How does a binder grip a surface that sets greasy side chains among charged ones? The cysteine proteinase inhibitor of Buddleja alternifolia poses this problem, with a helix bearing isoleucines and both kinds of charge, a polar loop and a basic strand.

Target sequence: MATEVISPIQGINKPYADTKDGEQKTEYGGITQIPDAQHDIHIIHLARWAVDDYNKETESSLKFKRVVSAKKQIVSGINYYIILEATDHAGHHKKTYEATVWEMNSRELLDFKELHHH

Our starting binder is a nanobody: EVQLVESGGGLVQPGGSLTLSCAASGFTVGSAAMAWYRQAPGKKRELVAGITKNGRTGYMDSVKGRFTISRDNAKNSVYLQMNSLRAEDTAVYYCATGRDDDNFPYGEDDEDLLWGQGTLVTVSS

Co-folded model of the target and the binder:
Amino acid sequence: MATEVISPIQGINKPYADTKDGEQKTEYGGITQIPDAQHDIHIIHLARWAVDDYNKETESSLKFKRVVSAKKQIVSGINYYIILEATDHAGHHKKTYEATVWEMNSRELLDFKELHHH
Amino acid sequence: EVQLVESGGGLVQPGGSLTLSCAASGFTVGSAAMAWYRQAPGKKRELVAGITKNGRTGYMDSVKGRFTISRDNAKNSVYLQMNSLRAEDTAVYYCATGRDDDNFPYGEDDEDLLWGQGTLVTVSS
């Protein structure tokens, strides 16, 4: 978190300082795409972890296959919205899921659901 | 017959370097996605680094800046240069390939990926 910069102008309250010398800021609460998420090994590890956590919580046996895409949302930490493929029973029925993973100093699976496409 | 043979593992002190090699036969590494995985005792195999068919590379966060994956099509081989080694890098390292697409190969058993026999890296603290 950046420290609040006090304006040199006396008697006037200014909002957060506008020091933007080449810095890019992501707005809190905004959802942004993660470029090339299918090749981002951090996202791949989050996706595998999410499938493992879902399996443990629901006594399921999904096998993680790949990341399709992902988005992030800066909150207190980061919410990742990961579209992934996994198979269940025998590996013949590949399905698409969305996992919502919150990460800061630890990880939490917030949601995991099958997506349907036609 | 398709085979992957890893080599170059060994015992090294923290801060040291090793180069792992993966010699492929029965297919051309330049037309496939390749990856290095590692497995520490009691842990699942984890993807360390990957290189796609078109040469895009990726690394797990803990090895970025220390490890480099590369491919030599003339020798039909893939390499993992490991620098600034740490105790937590101790593992059996595996070379892997899978379906011929633009993703890094991922899987947990022989039916998902083709694996080599592995090469042991020990970083003594």

Numbering runs sequentially along each chain and follows no antibody scheme. All structures and binding changes here are computed, and none has been checked by measurement. Each round mutates the working design, the best binder so far.

Q: In the binder's CDR3 loop, Asp102 makes a backbone hydrogen bond with target His39, and Asp109 a salt bridge with target Lys63. Is Asp102Thr with Asp109Phe likely to gain or lose affinity?

A: It is predicted to lose a great deal. No reliable pose emerges. Removing the lysine's charge partner may hurt, but the two mutations cannot be separated.

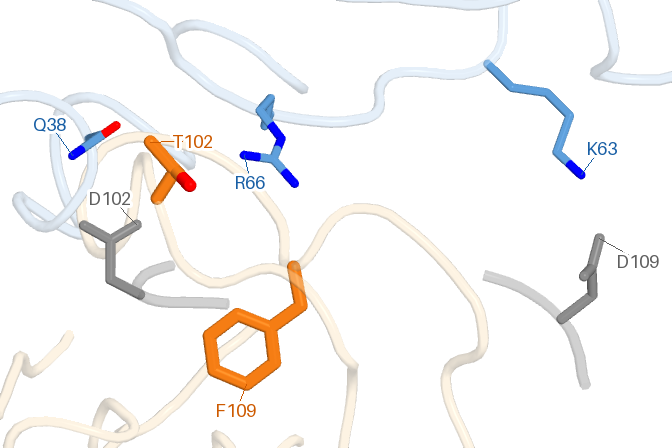
Asp102Thr and Asp109Phe overlaid on the earlier pose, with old side chains gray, new ones orange, and target Gln38, Lys63 and Arg66 blue. Throughout, dashed lines are the polar contacts of just the one model drawn; the text follows the consensus of the predictions, so the two can differ.

Q: CDR3's Glu108 pairs with target Arg48 but lies near the like-charged target Asp52. What happens with Glu108Ile plus Asp102Gly, at the contact with target His39?

A: Predicted affinity falls, and the pose is uncertain. Isoleucine would remove attraction and repulsion together, while glycine may loosen the loop.

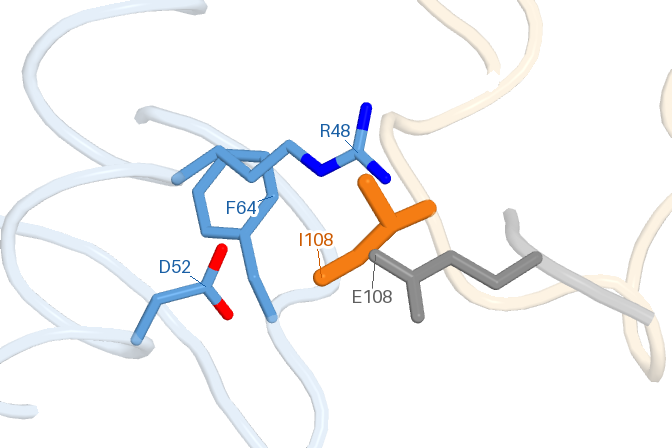
Glu108Ile overlaid on the earlier pose, near target Arg48, Asp52 and Phe64.

Q: Is Glu108Asp, which shortens that same partner of target Arg48, worth pursuing?

A: Not for binding, which is predicted to stay about the same. Aspartate keeps both the salt bridge and the proximity to target Asp52, suggesting that either length serves. We retain Glu108.

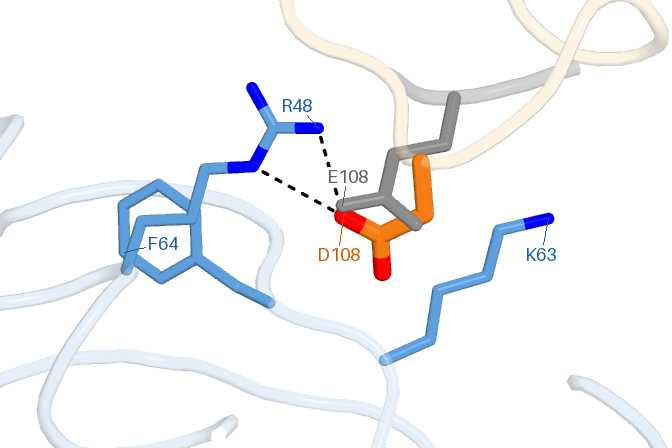
Glu108Asp with target Arg48, Lys63 and Phe64.

Q: Arg56 in CDR2 rests against target Asp36 and His39, forming a salt bridge with the former. Asn103 in CDR3 grazes target Gln38, His39 and Arg66. If we introduce Arg56Glu and Asn103Asp, does binding go down?

A: Yes, predicted binding drops sharply, leaving no dependable pose. A likely cause is the charge reversal, which would face target Asp36 with another acid.

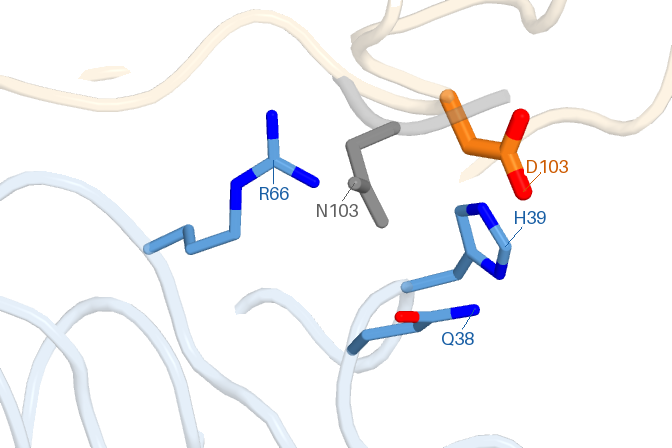
Asn103Asp overlaid on the earlier pose, near target Gln38, His39 and Arg66.

Q: Return to binder Asp102 and its backbone hydrogen bond with target His39. Would Asp102Gln make a stronger or weaker binder?

A: Stronger, by prediction, so it joins the working design. Gln102 has no lasting target contact, but the pose shifts. Binder Thr52 and Tyr106 gain contacts with target His39, while binder Arg56 loses its own. Binder Phe104 trades target Ile41 for Arg66, and binder Lys44 escapes the like charge of target Arg48. The benefit seems indirect.

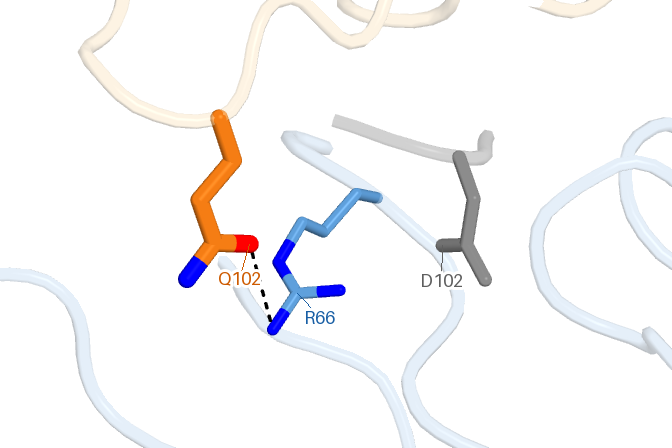
Asp102Gln near target Arg66, with the old binder overlaid on the new pose.

Q: Thr52 in CDR2 now touches target His39. Binder Glu108, still near target Asp52, lies against target Phe64 and hydrogen-bonds to its backbone. Following Thr52Glu and Glu108Val, how does the binder compare with the working design?

A: It is predicted to bind far worse and cannot be placed reliably. Branched valine may disturb the backbone pairing, or the new glutamate may fit poorly.

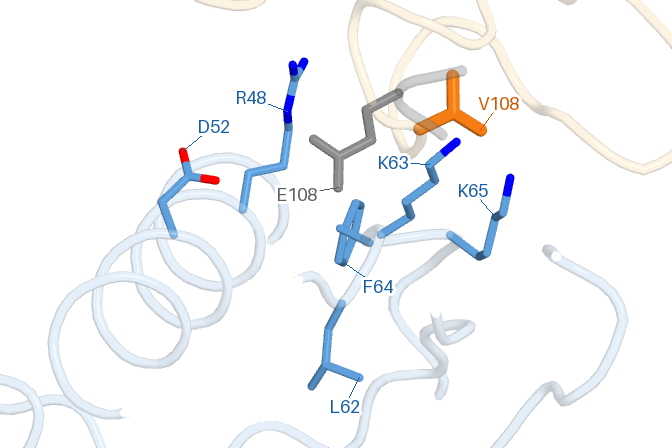
Glu108Val with target Arg48, Asp52, Leu62, Lys63, Phe64 and Lys65.

Q: Gly58 in CDR2 just brushes target Ile41, and Pro105 in CDR3 has no consistent contact. Should Gly58Asn with Pro105Gly gain or lose affinity?

A: A gain is predicted, and both carry forward. Asn58 hydrogen-bonds to the backbone of target His39 and presses against target Ile41. Gly105 still has no steady partner, but the pose shifts: binder Tyr106 now bonds to target His39's backbone, and binder Asp109 pairs backbones with target Lys65. Asparagine's reach, glycine's flexibility or both may be responsible.

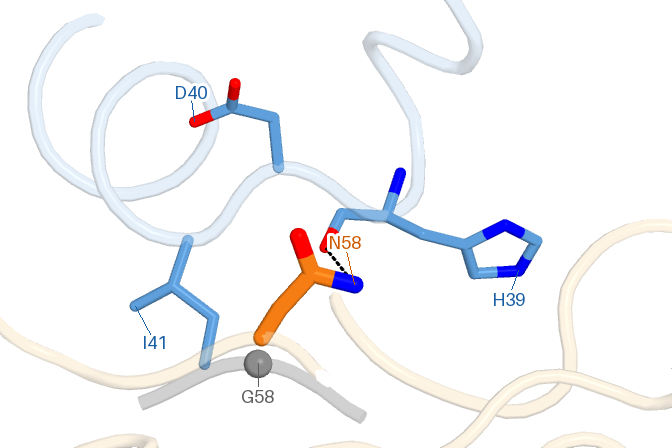
Gly58Asn with target His39, Asp40 and Ile41.

Q: In CDR3, Asp109 now forms salt bridges with target Lys63 and Lys65, and Asp112 with the latter. How does affinity respond to Asp109Tyr and Asp112Ser?

A: Predicted affinity falls steeply, with no trustworthy pose. Hydroxyl groups can hydrogen-bond, but probably cannot replace negative charge beside these lysines.

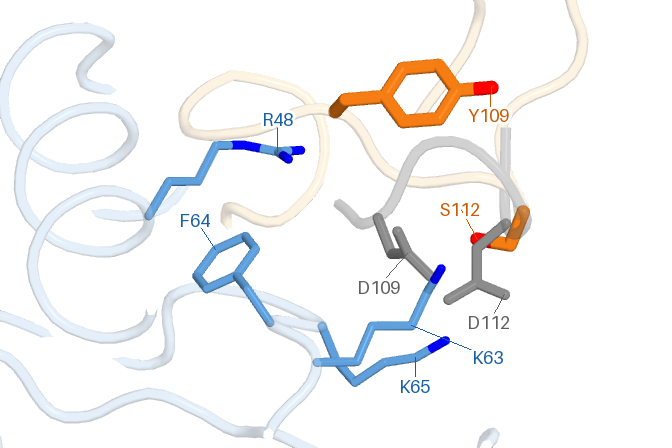
Asp109Tyr and Asp112Ser overlaid on the earlier pose, near target Arg48, Lys63, Phe64 and Lys65.

Q: CDR3's Phe104 leans on target Gln38 and Arg66. Binder Tyr106 contacts target His39 and Ile44, hydrogen-bonding to the histidine's backbone. Is Phe104Tyr with Tyr106Phe worth pursuing?

A: No, it is expected to bind worse. Tyr104 keeps only target Arg66. Phe106 touches target His39, Ile41 and Ile44 and pairs backbones with target Gln38, but lacks the bond to His39. Binder Glu108 gains a salt bridge to target Arg48, while binder Asp109 loses target Lys63. The losses apparently outweigh the gains.

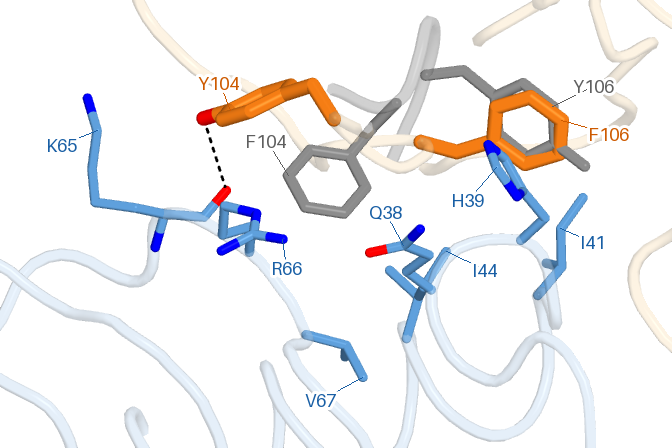
Phe104Tyr and Tyr106Phe with target Gln38, His39, Ile41, Ile44, Lys65, Arg66 and Val67.

Q: Further along CDR3, Glu111 pairs with target Lys63, and Asp112 with target Lys65. If we introduce Glu111Gln and Asp112Gln, does binding go down?

A: Yes, the computed drop is large, and no clear pose remains. Glutamine is polar but neutral, which again points to charge.

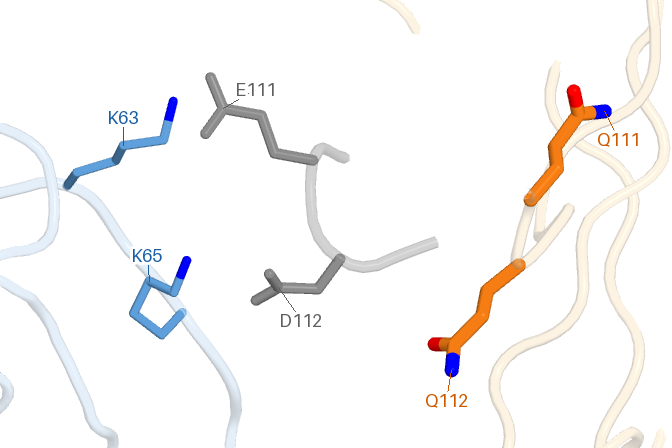
Glu111Gln and Asp112Gln overlaid on the earlier pose, near target Lys63 and Lys65.

Q: Gly50 in CDR2 scarcely reaches target Ile41. Would you call Gly50Phe a stronger or weaker binder?

A: Much weaker, by prediction, with no settled pose. Although phenylalanine suits isoleucine chemically, there is probably no room for a ring here.

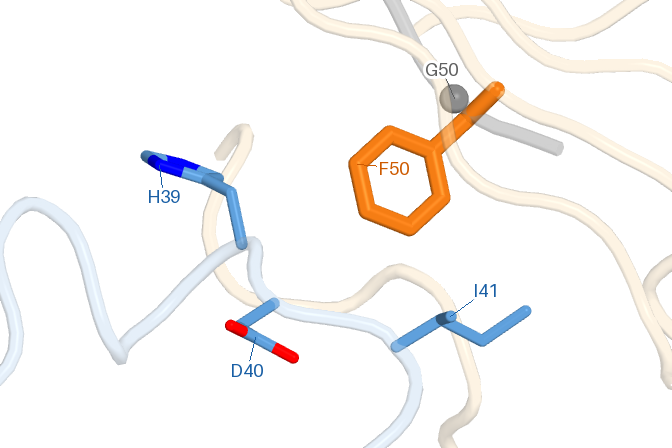
Gly50Phe with target His39, Asp40 and Ile41.

Q: Binder Tyr106 sits against target His39 and Ile44 and bonds to the former's backbone. Following Tyr106Phe alone, how does binding compare with the working design?

A: It is predicted to be far worse. Phe106 merely touches target His39. Binder Phe104 loses target Gln38, and binder Glu108 and Asp110 lose bonds to target Arg48. The hydroxyl seems to anchor the loop. Why the loss is milder alongside Phe104Tyr remains unclear.

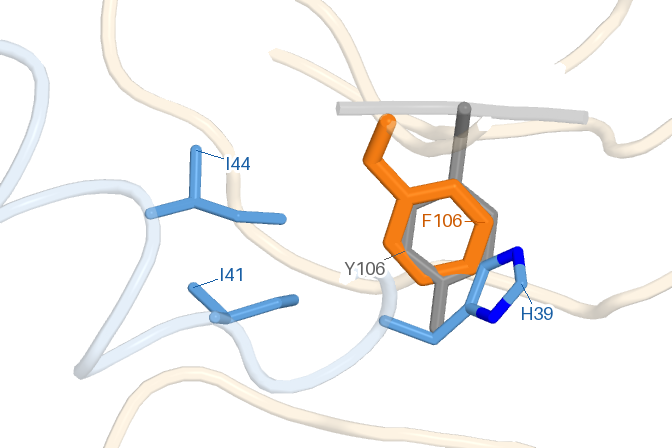
Tyr106Phe with target His39, Ile41 and Ile44.

Q: In CDR3, Phe104 contacts target Gln38 and Arg66, while Gly107 skims target Ile44, Arg48, Phe64 and Lys65. Is Phe104Tyr with Gly107Leu likely to gain or lose affinity?

A: A heavy loss is predicted, and the pose is unresolved. Leucine may crowd a close approach, though the tyrosine could contribute.

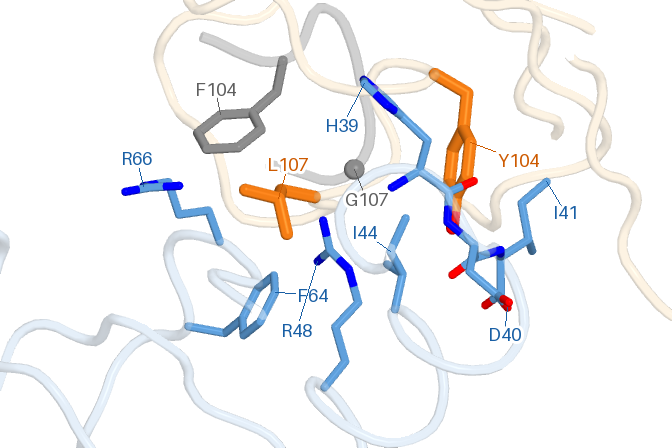
Phe104Tyr and Gly107Leu overlaid on the earlier pose, near target His39, Asp40, Ile41, Ile44, Arg48, Phe64 and Arg66.

Q: Binder Thr52 touches target His39, and binder Asp109 bridges target Lys63 and Lys65. What change follows Thr52His and Asp109Met?

A: Predicted affinity falls greatly, without a credible pose. Methionine cannot form those salt bridges, and histidine may be too bulky. Either could explain the loss.

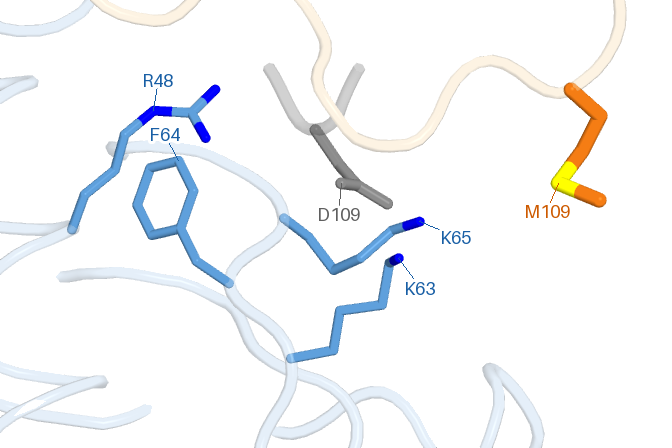
Asp109Met overlaid on the earlier pose, near target Arg48, Lys63, Phe64 and Lys65.

Q: Binder Asn103 now has no stable contact, while its neighbor Phe104 lies on target Gln38 and Arg66. Is Asn103Asp with Phe104Leu worth pursuing?

A: Yes, it is predicted to bind better, and we keep both. Leu104 preserves both contacts and adds a backbone hydrogen bond with target His39, while Asp103 finds no steady partner. The smaller leucine may let the loop settle, or added negative charge may suit the basic strand. Neither can take sole credit.

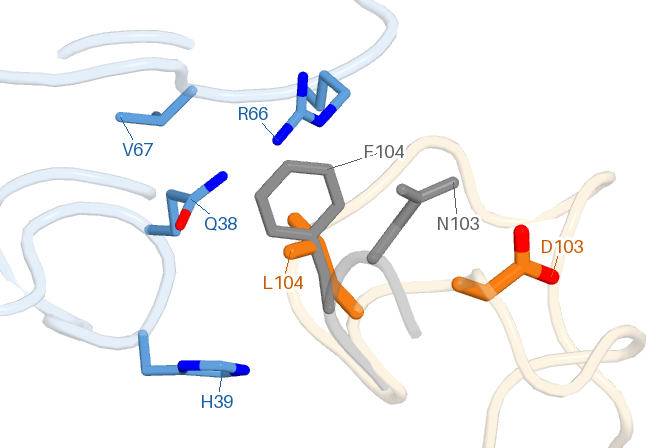
Asn103Asp and Phe104Leu with target Gln38, His39, Arg66 and Val67.

The best design overall carries Gly58Asn, Asp102Gln, Asn103Asp, Phe104Leu and Pro105Gly. It is predicted to bind far better than the start, with a confidently modelled interface.

Final sequence: EVQLVESGGGLVQPGGSLTLSCAASGFTVGSAAMAWYRQAPGKKRELVAGITKNGRTNYMDSVKGRFTISRDNAKNSVYLQMNSLRAEDTAVYYCATGRDDQDLGYGEDDEDLLWGQGTLVTVSS

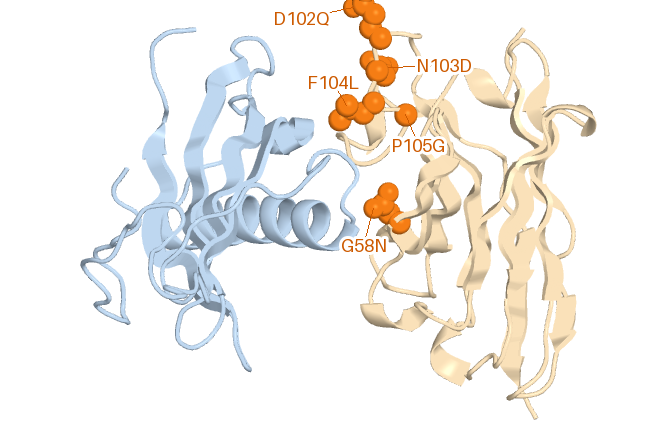
The final complex, with the target pale blue, the binder pale orange and side chains that differ from the start as orange spheres.

What, then, does this target want? The predictions favor an acidic stretch at binder positions 109 to 112, facing target Arg48, Lys63 and Lys65. Around target His39, they favor a binder with tyrosine and its hydroxyl at 106, asparagine at 58 and leucine at 104, supported by Gln102, Asp103 and Gly105. Binder Leu47 and Met60 cover the target helix and binder Lys44 pairs with target Asp52, though these framework residues go untested.

Judging mostly from paired mutations, the predictions also favor keeping binder Arg56 positive opposite target Asp36, and retaining binder Thr52 and Glu108. They argue against neutralizing the acidic stretch, removing the hydroxyl at 106, or adding bulk at binder Gly50 and probably Gly107.